# A minibinder against ATP synthase subunit delta

A phenylalanine lies among the helices of this site on ATP synthase subunit delta from Bacillota, in a mostly nonpolar patch bordered by acidic side chains. A 67-residue minibinder was varied against it. The structures and binding outcomes here were all estimated by computation, and none was measured.

Target sequence: MIPEVVYSKYSQAMFDIATEQQKLDEYGRELKSVRDTLRENPELRKFLAHPLVPQAAKKDTIRQVFADVLSPIVCQFLYVMVDRRREAAIAEAIEGFIDLSRAAQNIDIAKIRVVKPLSAEEEAKLVASLESMTGKKIEPLYYTDPSIIGGVVIQIGDQVIDGSLLRQLRNMKHSLLNVNVTNEVTDEK

Starting binder: SKMREEVLKRALRLLQMAKENPEYAPYFLSLFRGKKFKKFLSKYLSSEQIDKIIEELEEIVEKYENQ

The two are predicted to dock like this:
């Protein structure tokens, strides 16, 4: 685990630049591409982190792999991290940027554990319900967990919404009054 | 096009780095075999070009690991 103090200033610096240039979305997509490439290519990640590979070779490799798909400023961000011997923390610095970008754009992450994958229609309805309930944009992250009772568990921040509990509450409210309310989203871990 | 030519130059630079430094070749071979990188390259390079680079990297790895 890499401590936040190692990478946080790089995350903040890149975020500040992206905010000033009004390019949070553009640089965010580029940085996610870098993160995803490193996740899918463990040997590339090992090469970049290798203590015996010269910094010049690491930067040359970054240039050859990424430069035709990245803005110059995003490339420079990666080069600065290599120059400062922080290349092992590139992925964490990118995650820090994404977290800052989400906060600035009023976006919450919903970690959604489901027994079976949702259809596109079900997914859209769930996200819309979460957005109505929270008043924020919701970025869903889906996980399949067959052990879940109630079919769905949603975590937004510290709050957990369980499908079985939400269904029970909906049934009680429905019997008293006509309530298909913004609380349709389930609570659970 | 210009982008095709640039992508090829960059892929060949990685191959050249592995020729000059055979210890890099296993890492670059893994990269070129990677699903996302290979998909990106195939937008600009033919399958024959990609396969040739992979074959050359494989030869470098074989020589290096058999020393």
């Amino acid at each position: 685990m890499i401590p936040e103090v190692v990478y946080s200033k790089y995350s903040q610096a890149m975020f500040d630049i992206a905010t000033e240039q009004q390019k949070l979305d553009e640089y965010g997509r580029e940085l996610k591409s870098v993160r995803d490439t490193l996740r899918e290519n463990p040997e590339l990640r090992k090469f970049l982190a290798h203590p015996l590979v010269p910094q010049a070779a690491k930067k040359d490799t970054i240039r050859q792999v990424f430069a035709d798909v990245l803005s110059p400023i995003v490339c420079q961000f990666l080069y600065v991290m290599v120059d400062r011997r922080r290349e092992a923390a590139i992925a964490e610095a990118i995650e820090g940027f994404i977290d800052l970008s989400r906060a600035a754009q009023n976006i919450d992450i919903a970690k959604i554990r489901v027994v079976k994958p949702l259809s596109a229609e079900e997914e859209a309805k769930l996200v819309a319900s979460l957005e109505s309930m929270t008043g924020k944009k919701i970025e869903p992250l889906y996980y399949t967990d067959p052990s879940i009772i109630g079919g769905v568990v949603i975590q937004i921040g510290d709050q957990v919404i369980d499908g079985s509990l939400l269904r029970q509450l909906r049934n009680m409210k429905h019997s008293l009054l006509n309530v298909n309310v913004t609380n349709e989203v389930t609570d659970e871990k | 096009s210009k982008m095709r030519e640039e992508v090829l130059k960059r892929a060949l630079r990685l191959l050249q780095m592995a020729k000059e430094n055979p210890e890099y070749a296993p890492y670059f071979l893994s990269l070129f075999r990677g699903k996302k990188f290979k998909k990106f390259l195939s937008k600009y390079l033919s399958s024959e070009q990609i396969d040739k680079i992979i074959e050359e990297l494989e030869e470098i790895v074989e020589k290096y690991e058999n020393q």

Each step applied replacements to the reference, meaning the best design so far, and was judged against it. Residues belong to the binder unless marked as the target's.

## Helix 2 and the acidic border

Step 1, S30E+L31M+D51E, ranked worse and was dropped. Ser30 had rested against target Glu43, Leu31 had grazed target Asn41, Leu44 and Val65, and Asp51 had made no lasting contact. The variant could not be placed reliably, perhaps because Glu30 would face another negative charge.

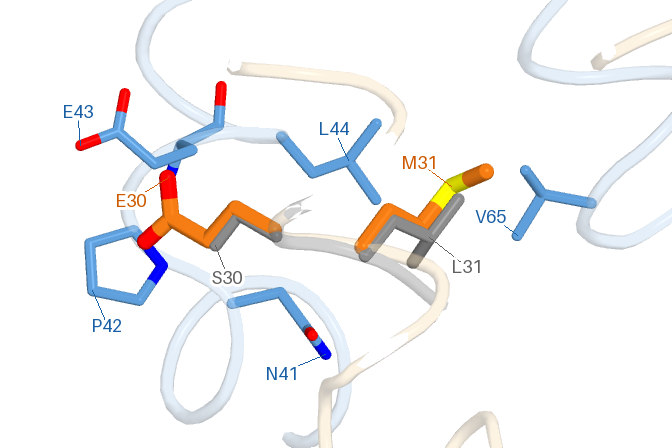
S30E+L31M overlaid on the reference pose near target Asn41, Glu43, Leu44 and Val65, with old side chains gray, new ones orange and target residues blue. Dashes in these pictures mark polar contacts in a single prediction; the discussion ignores those that don't recur across predictions.

In step 2, E6R+K36S improved predicted binding and became the reference. Glu6 had lacked a steady partner, whereas Arg6 formed a salt bridge with target Asp68. Ser36 gave up the lysine's salt bridge to target Asp36 and hydrogen-bonded to target Glu40 and Asn41. Either replacement could account for the gain.

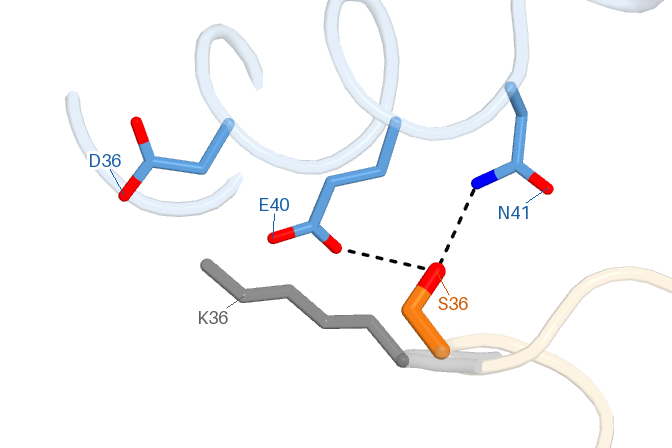
K36S beside target Asp36, Glu40 and Asn41.

## The nonpolar patch

F28W+L31Y, in step 3, was far less likely to bind, by the model. Phe28 had packed against target Phe47 and Thr61, and Leu31 against target Asn41. No dependable pose emerged, which suggested too little room for one or both larger side chains.

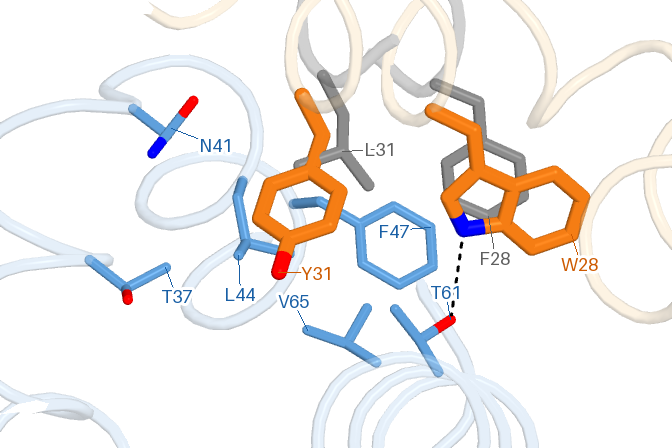
F28W+L31Y among target Asn41, Leu44, Phe47 and Thr61.

Step 4, F28E+F37V, was predicted to diminish binding sharply. It put a charge where Phe28 had met target Phe47 and shortened the side chain that had reached target Val65. Lost nonpolar packing may explain why the binder's position became uncertain.

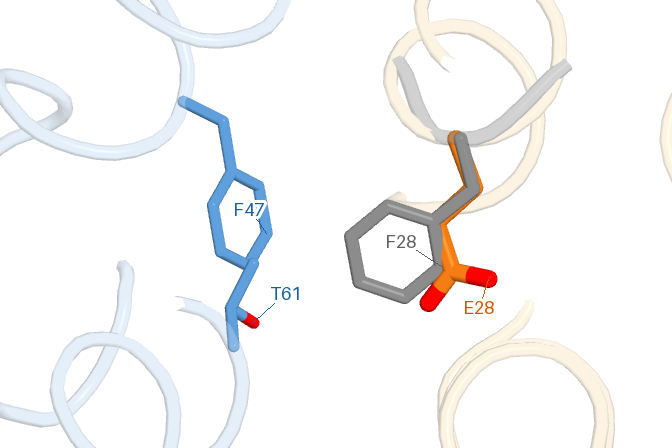
F28E overlaid on the reference pose, with target Phe47 and Thr61.

## Helix 1 and the neighboring aromatics

Step 5 combined R13S+F37L and ranked far worse. Arg13 had formed a salt bridge with target Asp60 and leaned on target Gln64, while Phe37 had covered target Val65. Serine cannot supply that charge and leucine offers less surface, so either could have left the pose unresolved.

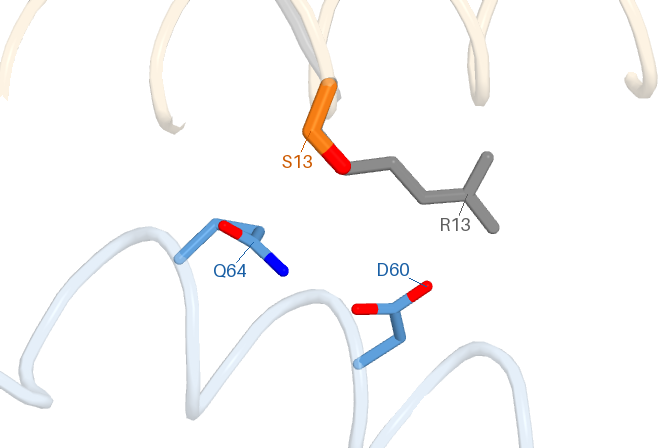
R13S overlaid on the reference pose, with target Asp60 and Gln64.

With R10K+G34S in step 6, predicted binding was greatly reduced. Arg10 had paired with target Asp68 and hydrogen-bonded to the backbone of target Gln64 and Val65, while Gly34 had only brushed target Asn41. No reliable complex was obtained. Lysine keeps the charge, so arginine's reach and broad hydrogen-bonding head may have mattered.

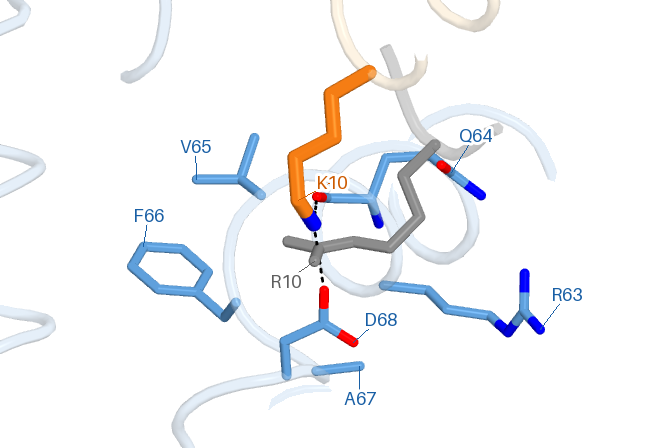
R10K near target Gln64, Val65 and Asp68.

Step 7, R10L+F40A, was expected to hurt badly. Leucine could reproduce none of Arg10's polar bonds, and the binder found no convincing placement. Phe40 had only skimmed target Val69, making position 10 the likelier cause, though it was not isolated.

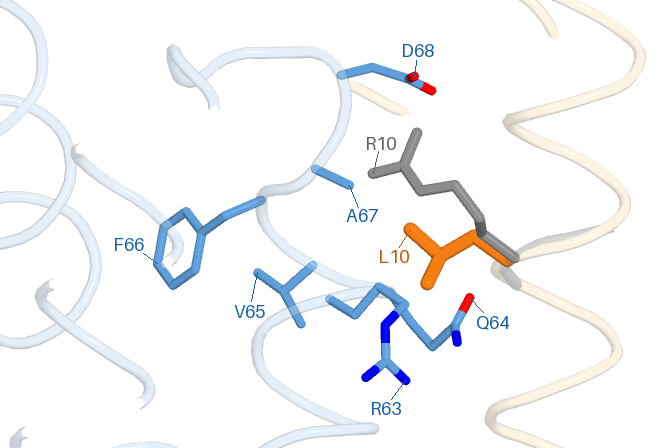
R10L overlaid on the reference pose, with target Gln64, Val65 and Asp68.

F28V+F37Y ranked far worse in step 8. Valine was probably too short to replace the ring against target Phe47 and Thr61, while tyrosine added a hydroxyl near target Val65. Without a trustworthy pose, the new contacts could not be read.

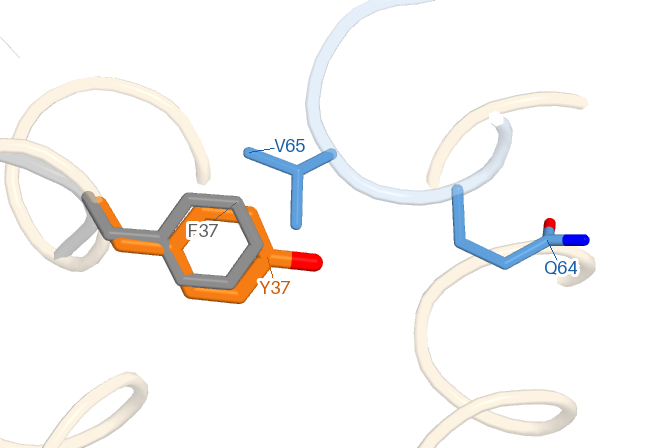
F37Y overlaid on the reference pose, with target Gln64 and Val65.

Step 9, R10P+F28Q+L31R, was much less likely to bind, by the model. Proline removed the charge facing target Asp68 and may have distorted helix 1. Polar side chains also replaced those packed against target Phe47 and Asn41, and no clear binding mode remained.

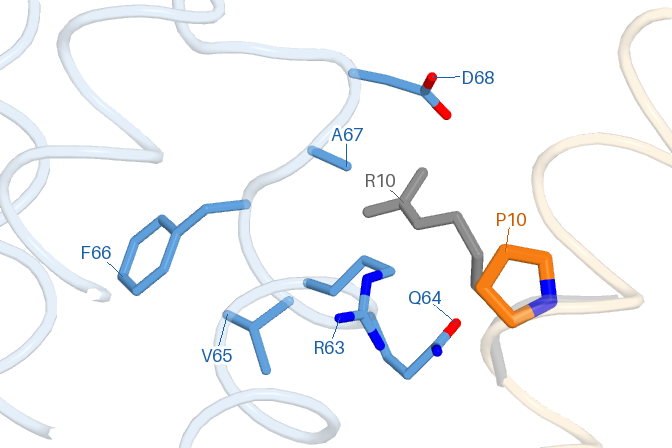
R10P overlaid on the reference pose, with target Gln64, Val65 and Asp68.

## Helices 2 and 3 and the loop between them

In step 10, S30E+I50L greatly reduced predicted binding, leaving the step 2 design as the reference. Ile50 had no regular contact with the target, whereas Ser30 had lain against target Glu43. As in step 1, the pose was uncertain, consistent with repulsion between glutamates.

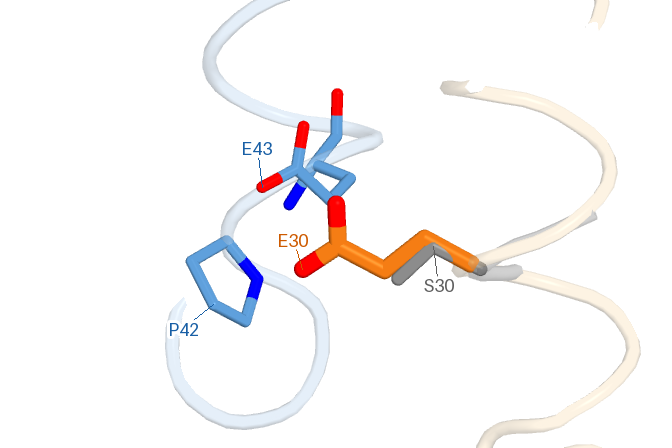
S30E overlaid on the reference pose, with target Pro42 and Glu43.

Step 11, S30A+F37Y, was predicted to boost binding strongly and became the reference. Ala30 still met target Glu43, Tyr37 only grazed target Gln64 and Val65, and Arg10 lost its hydrogen bond to the backbone of target Gln64. These contacts did not explain the gain. Tyrosine's acceptance here did point to F28V as the likelier problem in step 8.

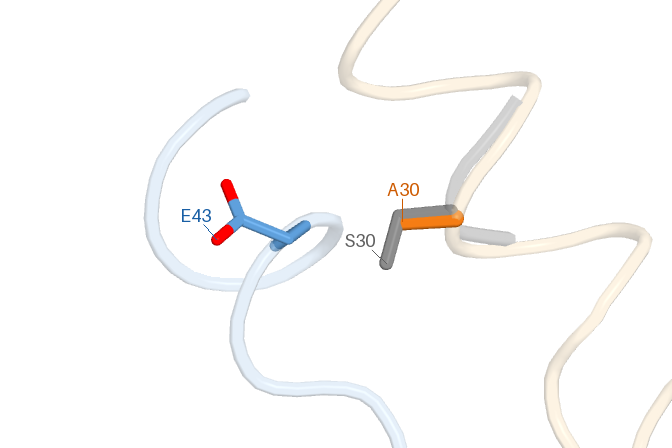
S30A beside target Glu43.

F28I+L31I, in step 12, ranked worse and was set aside. Ile28 lost the packing against target Phe47 and Thr61, and Ile31 met target Leu44 and Val65 instead of Asn41. Backbone hydrogen bonds appeared from Ala30 to target Asn41 and from Lys35 and Ser36 to target Glu40, while Ser36 let go of target Asn41. The new contacts apparently did not make up for the missing ring.

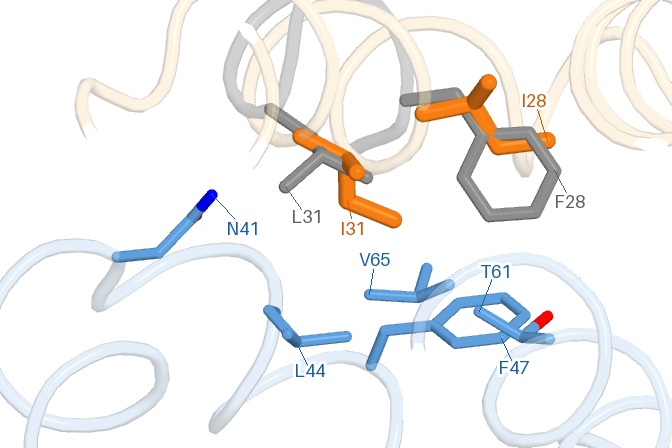
F28I+L31I among target Asn41, Leu44, Phe47, Thr61 and Val65.

Step 13, A30S+G34S+F40R, was expected to help and became the reference. Arg40 kept the packing against target Val69 and added a hydrogen bond to the backbone of target Val65, as its long stem and polar tip allow. Ser34 hydrogen-bonded to target Asn41 in place of Ser36, and the restored Ser30 stayed against target Glu43. The new bonds may have contributed, but no replacement was tested alone.

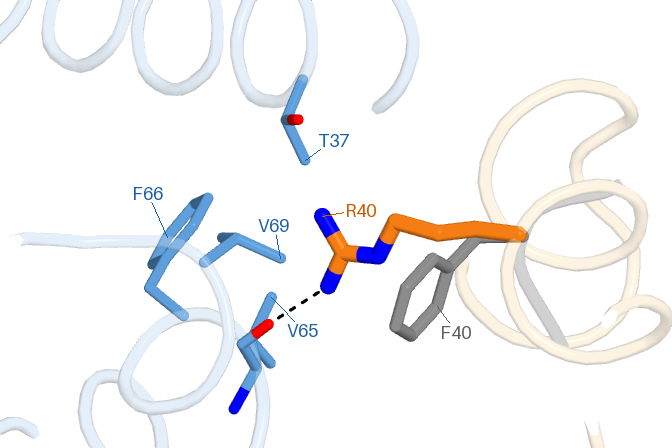
F40R near target Val65, Phe66 and Val69.

For L14N+L31H+S34Y in step 14, predicted binding fell steeply. Leu14 had packed against target Thr61 and Gln64, while Leu31 and Ser34 had both engaged target Asn41. Making the leucines polar or crowding the loop could each explain why the variant had no well-defined placement.

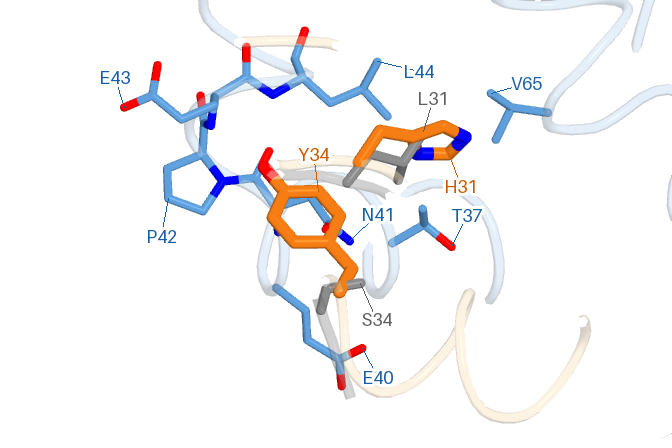
L31H+S34Y overlaid on the reference pose, with target Glu40, Asn41 and Leu44.

## Around the target's Asp68 loop

Step 15, R10L+F28R, ranked far worse. It removed Arg10's salt bridge to target Asp68 and put a charge where Phe28 had met target Phe47. The complex could not be modelled with confidence, as with every earlier variant lacking Arg10.

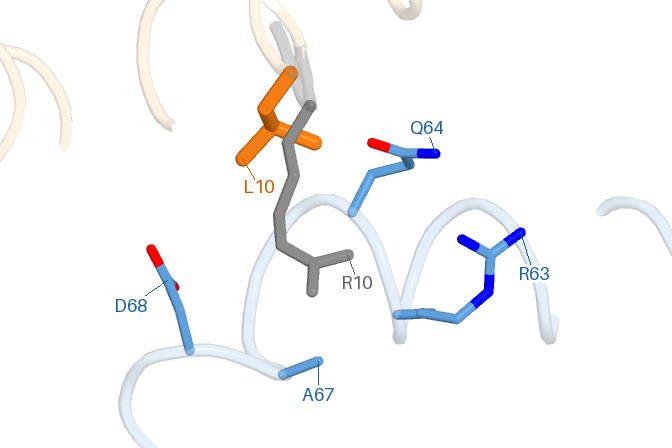
R10L near target Gln64, Ala67 and Asp68.

V7H+R40H, in step 16, was predicted to diminish binding greatly. His7 packed against and hydrogen-bonded to target Asp68, which Val7 had hardly reached, but Arg10 lost its packing there. His40 held neither target Val65 nor Val69. The added bond seemed a poor exchange for the arginines' contacts.

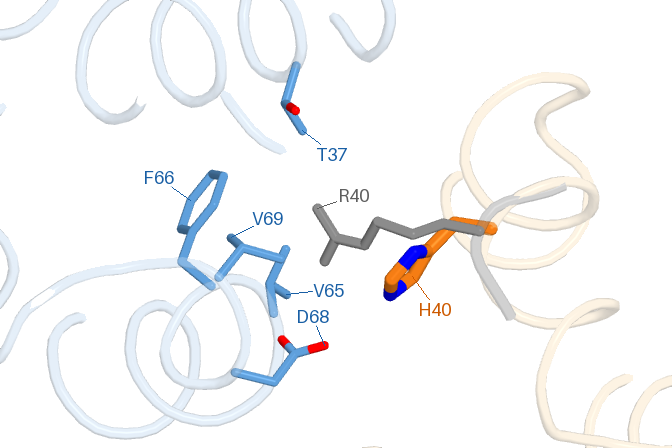
R40H near target Val65, Asp68 and Val69.

Step 17, L14T+R40L, was far less likely to bind, by the model. Thr14 lost target Thr61 and only brushed target Gln64, while Leu40 met target Phe66 and could not keep the arginine's hydrogen bond. Arg13 lost its salt bridge, and Arg10 and Met17 lost their packing against target Asp68 and Ala57, respectively, suggesting that helix 1 had shifted. New contacts from Arg10 to target Ala67 and from Leu31 and Tyr37 to target Val65 apparently did not compensate.

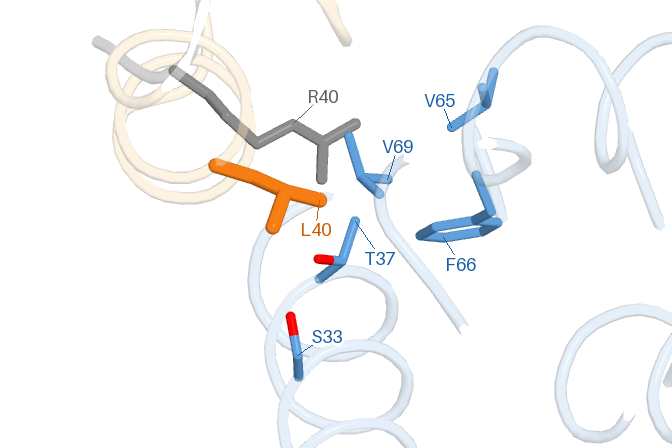
R40L near target Val65, Phe66 and Val69.

## The whole interface

The best design was the step 13 reference, which carried E6R+G34S+K36S+F37Y+F40R relative to the start. It ranked far better than the starting binder, and its interface was predicted with confidence.

Best sequence: SKMRERVLKRALRLLQMAKENPEYAPYFLSLFRSKSYKKRLSKYLSSEQIDKIIEELEEIVEKYENQ

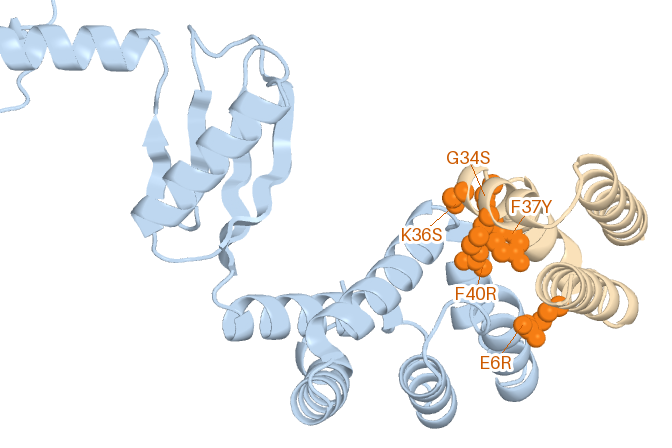
The final complex, with the target pale blue, the binder pale orange and the side chains that differ from the start as orange spheres.

At the nonpolar patch, the predictions favored phenylalanine at position 28 against target Phe47 and Thr61, with leucines at 14 and 31. Every variant that altered one of these ranked worse, although each carried other replacements too. Met17, Tyr24 and Tyr27 added packing nearby and were never varied. The better designs kept an aromatic ring at 37, with tyrosine in the best.

Around the border, the predictions favored arginines: at 6 and 10 for target Asp68, at 13 for target Asp60, and at 40 for the backbone of target Val65. Small side chains suited the other edge, with serine or alanine at 30 beside target Glu43, and serines at 34 and 36 hydrogen-bonding to target Asn41 and Glu40. The predictions argued against glutamate at 30, a larger, smaller or polar residue at 28, a polar residue at 14, histidine or leucine at 40, and giving up Arg10, even for lysine.